# An antibody at a helix and loop of ORF139

An asparagine sits in a loop just past a helix of the target, ORF139, where its amide can both give and accept hydrogen bonds. Beside it lie a hydrophobic patch and a helix flank bearing lysines. The binder is an antibody Fv, numbered sequentially along each chain. All structures and outcomes here are computed predictions, untested by experiment.

Target: MERLDRDKALEILNKTSIVLQNQEDFNVSEVRDVYGAKCVTIGYDTEDYFLIYDNNKLTLNSKPNDSGFDNTVTVNSFEDILNTIGEED

Starting design: VH: QVQLVQSGAEVKKPGASVKVSCKASGYTFTSDYMHWVRQAPGQGLEWIGKINPEDDEAHFNQKFEDRATLTVDRSTSTVYMELSSLRSEDTAVYYCAKELYFALAYWGQGTTVTVSS VL: DIQMTQSPSSLSASVGDRVTITCRTSGNRFIFIAWYQQKPGKAPKLLIYNIKNLADAVPSRFSGSGSGTDYTLTISSLQPEDFATYYCQHNSLLSSTFGGGTKVEIK

Predicted starting complex, target first:
């Protein structure tokens, strides 16, 4: 599934922000608006992740550079997010 | 207001099957898992399994994996739990419960299933 | 195959006492702990989710804490309505396990 419904994406963003706030080794932001996109920042270990909903896609982004991110993964569930972060560990 | 209403009490003989329903209202039915939990008389809570109402993906406690079936009727916002090859030790109150933030936030009233000769 | 060991299995206490109930989990990643209260003949009621977050309408005398393998429910000053059985639950992405329960009785 390449496109994700806005209400479903907001559910995932909110769940991520709430559920990870009490997990050891995580530092997570609230859901924020950044130029029309919804974002949650996730700090885990020494890496920062940016969960972004834009253009009907939810992506987990890491390793920022001057023009964007070196790593971008499309995610469709909270489970996808945790599995992606766990794979990099 | 979230409500989970379960079907009525059942009396079954060993070897039979039982199907318990759980009708949901007051929230978006297709979000987050519906769980099934049972409690034998005088005993603690035992997790049976869960189903995602959106895509029918189900996961089970290994103990029940070969006897339990979870299904969804989206048109009636109802989840069903079927347990086959019943034994006397399956006598219990069976609960459905709705997951929110990895916790069981809303519970049905319970359905008593009695298995006796 | 997550195991949950809840202790004690029962305790006797007086109104006003501080009560502490513990759970140990065999899980090691993404540990989501919830606590429930159950009175005879009734469905369980959620008290604490996500280790320490208080559920709606739950009195502030209830609190949750813990990390790693050890988790705790505390009642700071026991009230008459708190005599009940308490359960912890480990929830994961694929499965769930309840602790064995702790019956809190009047001394």
């Amino acid at each position: 599934m390449e496109r994700l419904d806005r209400d479903k994406a907001l559910e995932i963003l909110n769940k991520t922000s709430i559920v990870l706030q009490n997990q050891e080794d995580f530092n997570v932001s609230e859901v924020r608006d950044v130029y029309g996109a919804k974002c949650v920042t996730i700090g885990y270990d020494t890496e920062d992740y940016f969960l972004i909903y834009d253009n009907n896609k939810l992506t987990l982004n890491s390793k920022p550079n001057d023009s964007g991110f070196d790593n971008t993964v499309t995610v469709n569930s909270f489970e996808d997010i945790l599995n992606t972060i766990g794979e990099e560990d | 207001q979230v409500q989970l209403v379960q079907s009525g009490a059942e009396v079954k003989k060993p070897g039979a099957s039982v199907k318990v329903s759980c009708k949901a209202s007051g929230y978006t039915f297709t979000s987050d898992y519906m769980h099934w939990v049972r409690q034998a008389p005088g005993q603690g809570l035992e997790w049976i399994g869960k189903i995602n109402p959106e895509d029918d993906e189900a996961h089970f406690n290994q103990k029940f994996e070969d006897r339990a079936t979870l299904t969804v009727d989206r048109s009636t916002s109802t989840v069903y739990m079927e347990l086959s090859s019943l034994r006397s030790e399956d006598t219990a109150v069976y609960y459905c419960a709705k997951e929110l933030y990895f916790a069981l936030a809303y519970w049905g009233q319970g359905t008593t299933v009695t298995v006796s000769s | 195959d997550i195991q949950m060991t809840q202790s004690p299995s029962s305790l006797s206490a007086s109104v006003g006492d501080r009560v502490t109930i513990t759970c140990r989990t065999s899980g090691n990643r993404f540990i989501f702990i919830a606590w429930y209260q159950q009175k005879p003949g009734k469905a369980p009621k959620l008290l604490i989710y996500n280790i320490k977050n208080l559920a709606d309408a739950v009195p502030s005398r209830f609190s949750g804490s813990g990390s790693g393998t050890d988790y705790t429910l505390t009642i700071s000053s026991l009230q008459p309505e708190d005599f009940a059985t308490y359960y912890c639950q480990h929830n994961s992405l694929l499965s769930s396990t309840f602790g064995g329960g702790t019956k809190v009785e009047i001394k």

That asparagine, target N22, meets light CDR-L2. Aromatic side chains from both antibody chains cover target V19, F78 and L82, while heavy D32 and E54 form salt bridges with target K15 and K8. Each trial edits the template, the best design so far, and is compared with it.

## The helix flank and the asparagine loop

Trial 1 makes heavy T28N, and the predicted effect is neutral. The threonine in CDR-H1 has no steady contact, and the asparagine only grazes target E11, probably too little to matter. The template stays.

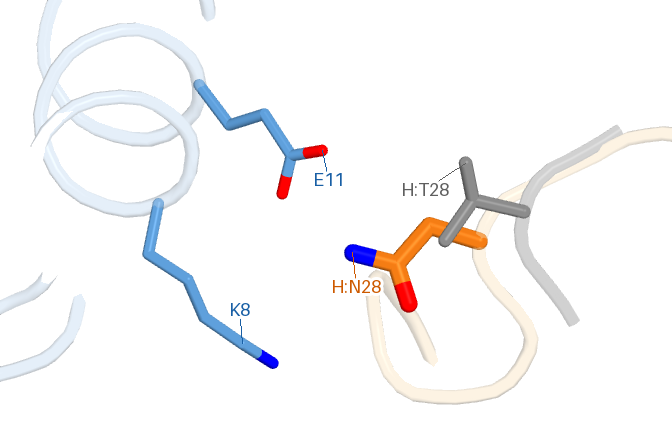
Heavy T28N near target K8 and E11, with the old side chain gray, the new one orange and target residues blue. These views use one predicted model apiece and draw its polar contacts as dashes; the description keeps to bonds found in a majority of the models.

In trial 2, light N50G ranks far lower and is dropped. Light N50 hydrogen-bonds to the backbone of target I18 and V19, lies against V19 and N22, and bonds to N22 through its own backbone. With glycine, the complex cannot be modelled reliably. The amide probably anchors the antibody at the helix end, where backbone groups lack their usual partners.

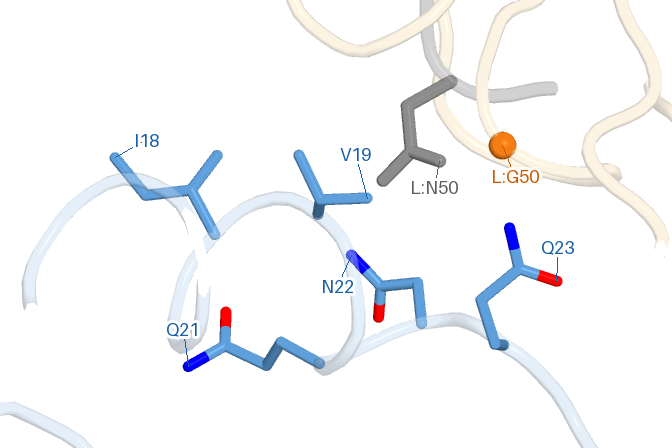
Light N50G beside target I18, V19 and N22.

Heavy S31T, in trial 3, leaves the ranking about level. The serine brushes target E11, whereas threonine rests against K8. One light contact seems to replace another, and serine remains.

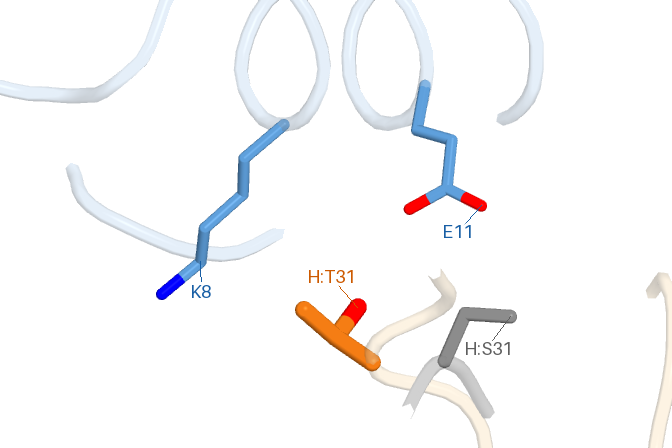
Heavy S31T with target K8 and E11.

Trial 4 pairs heavy S31R with light N53K, and the predicted effect is strongly negative. Originally the serine skims target E11 and the asparagine hydrogen-bonds to target N22; the variant has no dependable placement. Arginine might be repelled by the target's lysines, or lysine might be too long to preserve the bond. The pair is discarded without separating these causes.

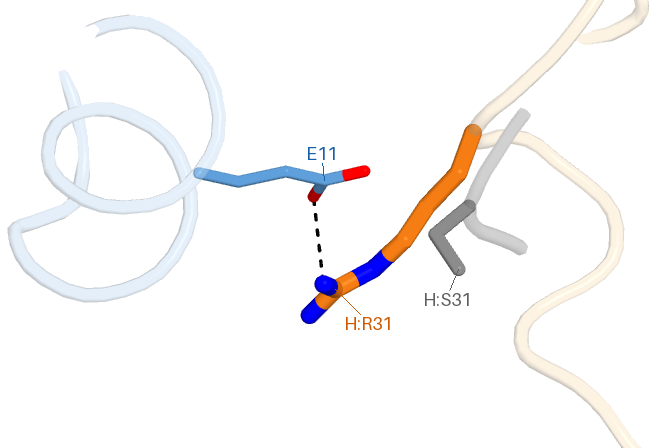
Heavy S31R near target E11.

## The hydrophobic patch and its borders

Trial 5, heavy F102G with light F30Y, ranks much worse and is set aside. In the template, heavy F102 covers target K15, V19 and F78, and light F30 covers F26 and L82. The variant's binding mode is uncertain. Glycine would leave a gap, while tyrosine brings a hydroxyl to a nonpolar surface; either could contribute.

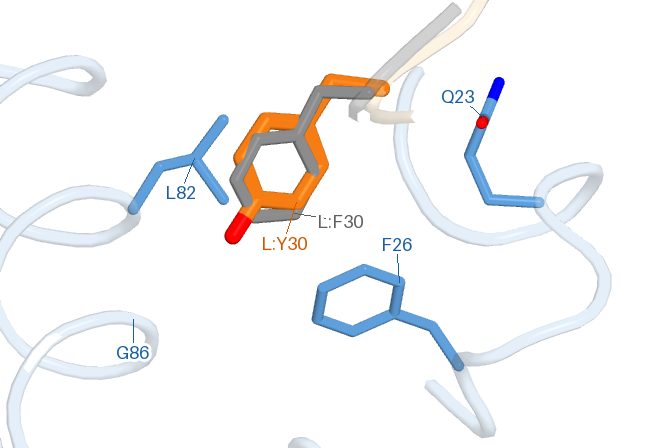
Light F30Y among target Q23, F26 and L82.

Heavy D32W and light N50A together, in trial 6, are expected to hurt badly. They remove the aspartate that pairs with target K15 and the amide that bonds to the helix end, and no trustworthy complex emerges. The result fits a need for light N50 but leaves the cost of tryptophan unknown. Neither edit is kept.

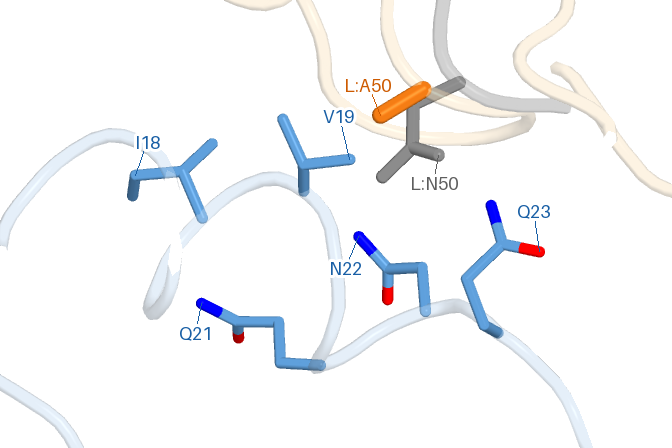
Light N50A beside target I18, V19 and N22.

With light L93T in trial 7, predicted affinity hardly moves. Leucine in CDR-L3 touches target E79 and L82, while the shorter threonine reaches only E79. Its contact with L82 thus appears dispensable, though the template retains leucine.

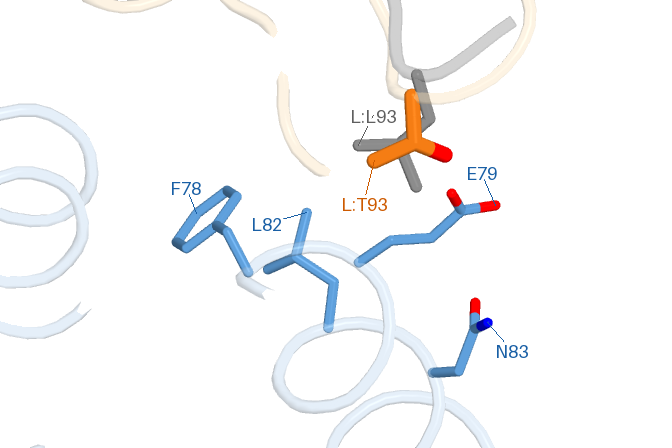
Light L93T near target E79 and L82.

Trial 8 combines light N50A and I51R, and predicted affinity falls steeply. Alanine lacks the amide that bonds to target I18 and V19, and arginine replaces an isoleucine that just reaches target N22 and Q23. The placement is unresolved, and the pair is dropped. Losing the amide could suffice, so arginine cannot be judged separately.

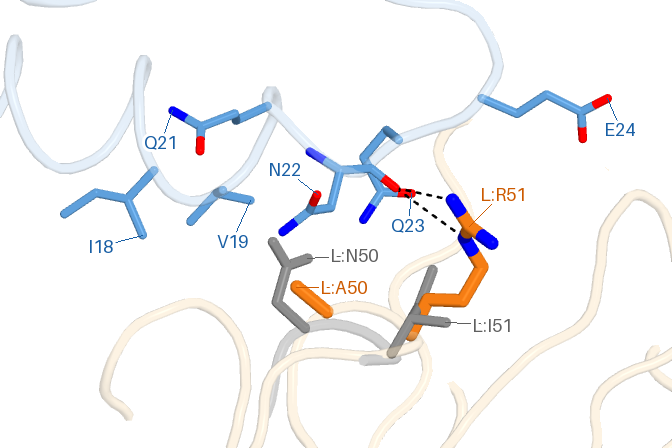
Light N50A and I51R by target I18, V19, N22 and Q23.

In trial 9, light N50G with light L93F ranks far lower and is also dropped. The helix-end amide is removed, a ring replaces the leucine against target E79 and L82, and the model finds no convincing arrangement. Since N50G alone carries a large penalty, this says little about phenylalanine.

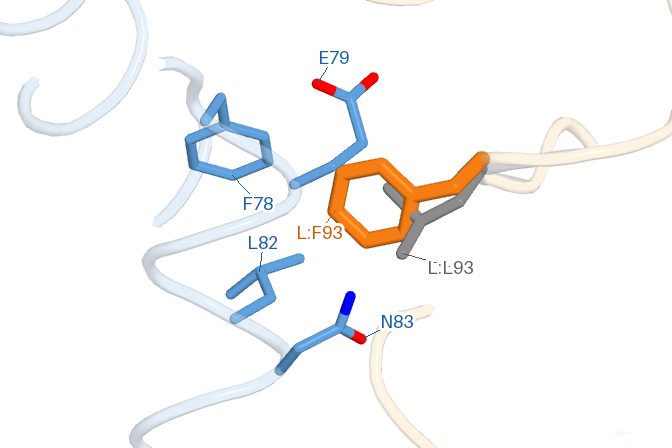
Light L93F near target E79 and L82, with the variant laid onto the earlier design's pose.

## The loop at N22 and Q23

Trial 10 introduces light I31T, with no appreciable predicted effect. Both residues hydrogen-bond to target Q23 through their own backbone, which plausibly explains why a polar side chain can replace a nonpolar one. The template is unchanged.

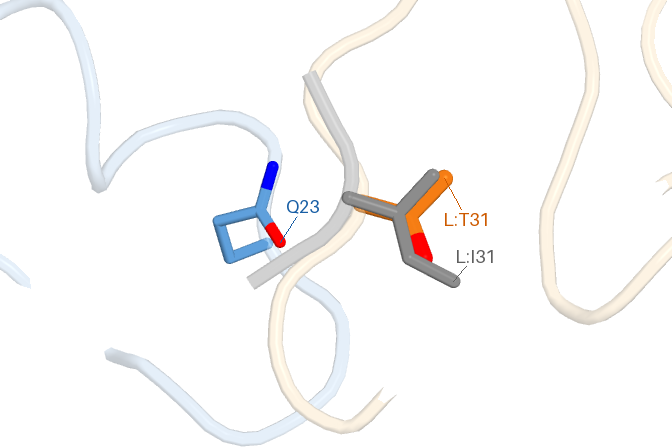
Light I31T next to target Q23.

Light N53P, in trial 11, has a large negative predicted effect and is not retained. The asparagine hydrogen-bonds to target N22; with proline, no reliable complex is obtained. Proline has neither a polar side chain nor a backbone NH, and its ring may also distort CDR-L2.

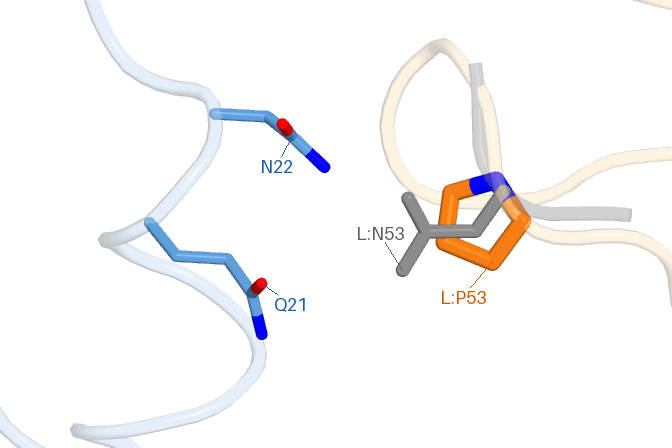
Light N53P beside target Q21 and N22.

## Around F78 and L82

In trial 12, heavy F102M ranks higher and enters the template. Methionine covers the same target residues as phenylalanine: K15, V19 and F78. Elsewhere, light F30 gains contact with target Y44 and G86, and light F32 with L82. A flexible nonpolar chain may fill this spot while letting the light chain settle closer.

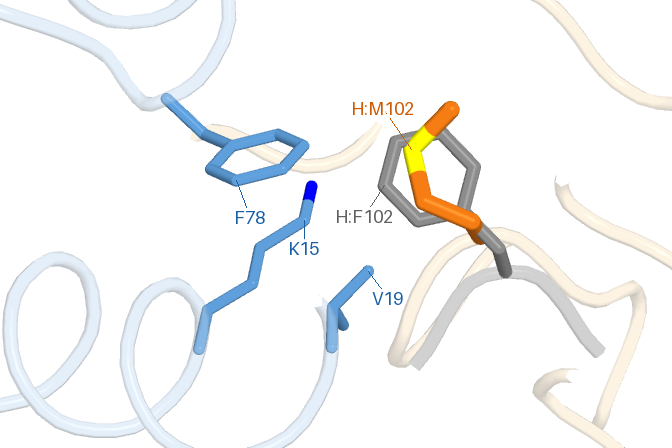
Heavy F102M against target K15, V19 and F78.

Trial 13, heavy M102F with light N53T, is expected to hurt. Phenylalanine still meets target K15, V19 and F78, and threonine still hydrogen-bonds to N22, so these contacts do not explain the decline. Undoing the methionine edit is a likely cause, although threonine is not tested alone. The template keeps heavy M102 and light N53.

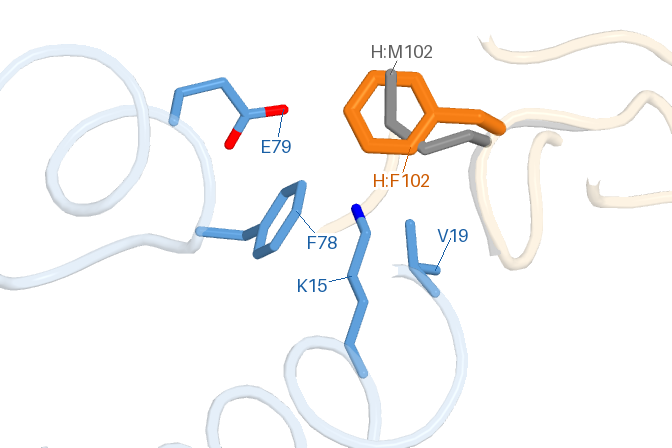
Heavy M102F with target K15, V19 and F78.

Light F30L ranks about equally in trial 14. The ring touches target F26, Y44, L82 and G86, while leucine keeps only F26. Light R29 also loses its hydrogen bond to the target G86 backbone, and light F32 its contact with L82. These losses surprisingly leave little mark, and phenylalanine stays.

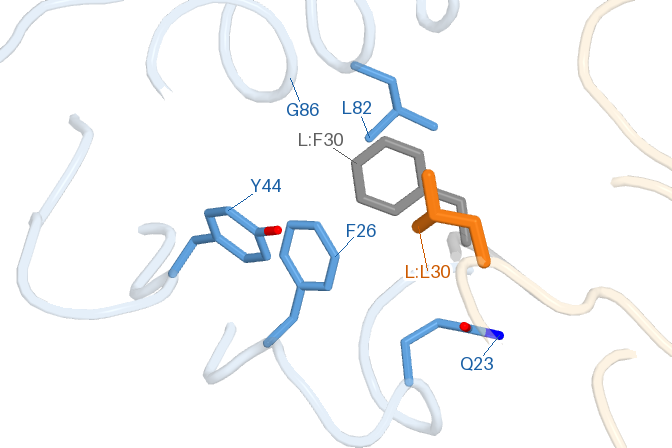
Light F30L among target F26, Y44, L82 and G86.

## The polar rim

Trial 15 joins heavy E57K and light L94K, and the predicted effect is positive. Neither position contacts the target steadily, before or after. Added positive charge may complement this acidic target at a distance, including E79, but that is an inference and neither edit can be credited alone. Both are carried forward.

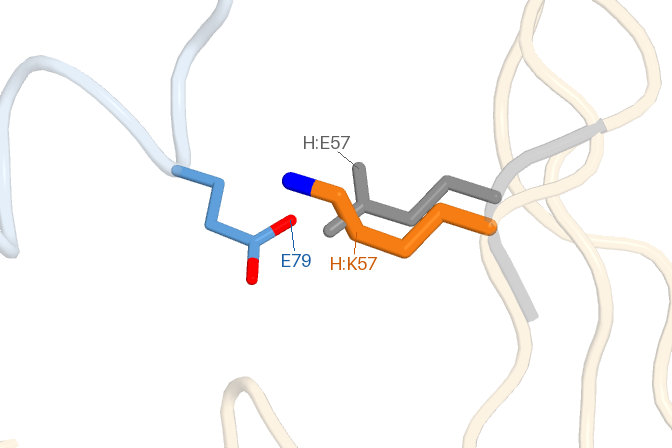
Heavy E57K with target E79.

For light N53S, in trial 16, the ranking holds roughly steady. Serine preserves the hydrogen bond to target N22, suggesting that a small hydroxyl can stand in for the amide. Asparagine remains in the template.

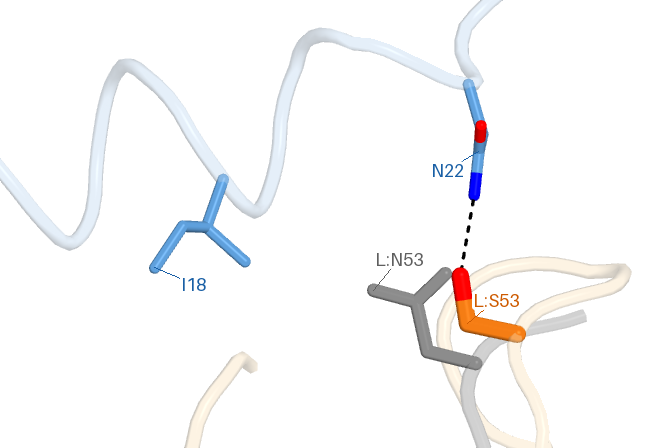
Light N53S near target I18 and N22.

With light I31K in trial 17, predicted affinity rises, and the edit is kept. The backbone bond to target Q23 persists. Light N28 gains contact with target D89, and light F30 moves from Y44 and G86 toward L20 and Q23, while heavy T30 loses touch with E11. Since threonine here is neutral, lysine's charge or length may be responsible, though it forms no salt bridge.

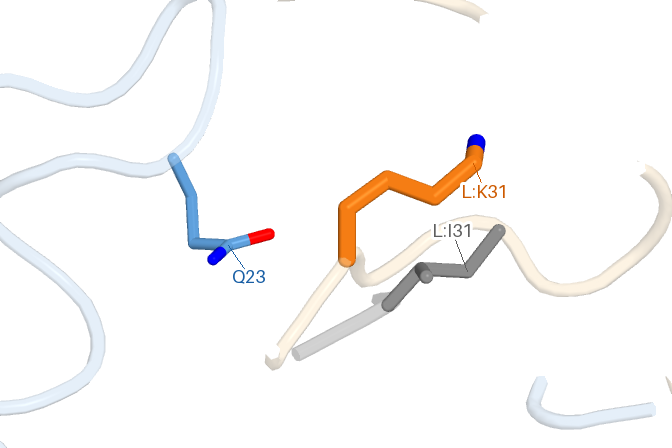
Light I31K next to target Q23.

## The whole interface

The best design carries heavy E57K and F102M with light I31K and L94K. It ranks far higher than the start, and its interface is modelled with confidence.

Final design: VH: QVQLVQSGAEVKKPGASVKVSCKASGYTFTSDYMHWVRQAPGQGLEWIGKINPEDDKAHFNQKFEDRATLTVDRSTSTVYMELSSLRSEDTAVYYCAKELYMALAYWGQGTTVTVSS VL: DIQMTQSPSSLSASVGDRVTITCRTSGNRFKFIAWYQQKPGKAPKLLIYNIKNLADAVPSRFSGSGSGTDYTLTISSLQPEDFATYYCQHNSLKSSTFGGGTKVEIK

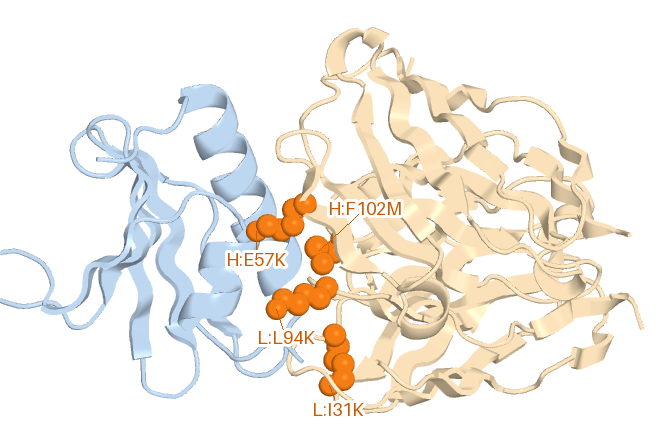
The final complex, with the target pale blue, the binder pale orange and side chains that differ from the start as orange spheres.

The predictions favor a binder that grips the helix end and the loop at target N22. Light 50 should stay asparagine, bonding to the target I18 backbone, and light 53 suits a small hydrogen-bonding residue such as asparagine or serine. Glycine at light 50 and proline at light 53 are the clearest things to avoid. Variants containing light A50 or K53, or heavy R31, W32 or G102, also rank far lower, but appear only in combinations.

Over target K15, V19 and F78, the models prefer methionine to phenylalanine at heavy 102, with heavy Y101 and light F32 alongside. Light 30 accepts phenylalanine or leucine against target F26. Heavy D32 and E99 pair with target K15, and heavy E54 with K8, though their individual worth is untested. At the rim, small polar replacements at heavy 28 and 31 and light 93 change little, while the predictions favor lysine at light 31 and, as a pair, at heavy 57 and light 94.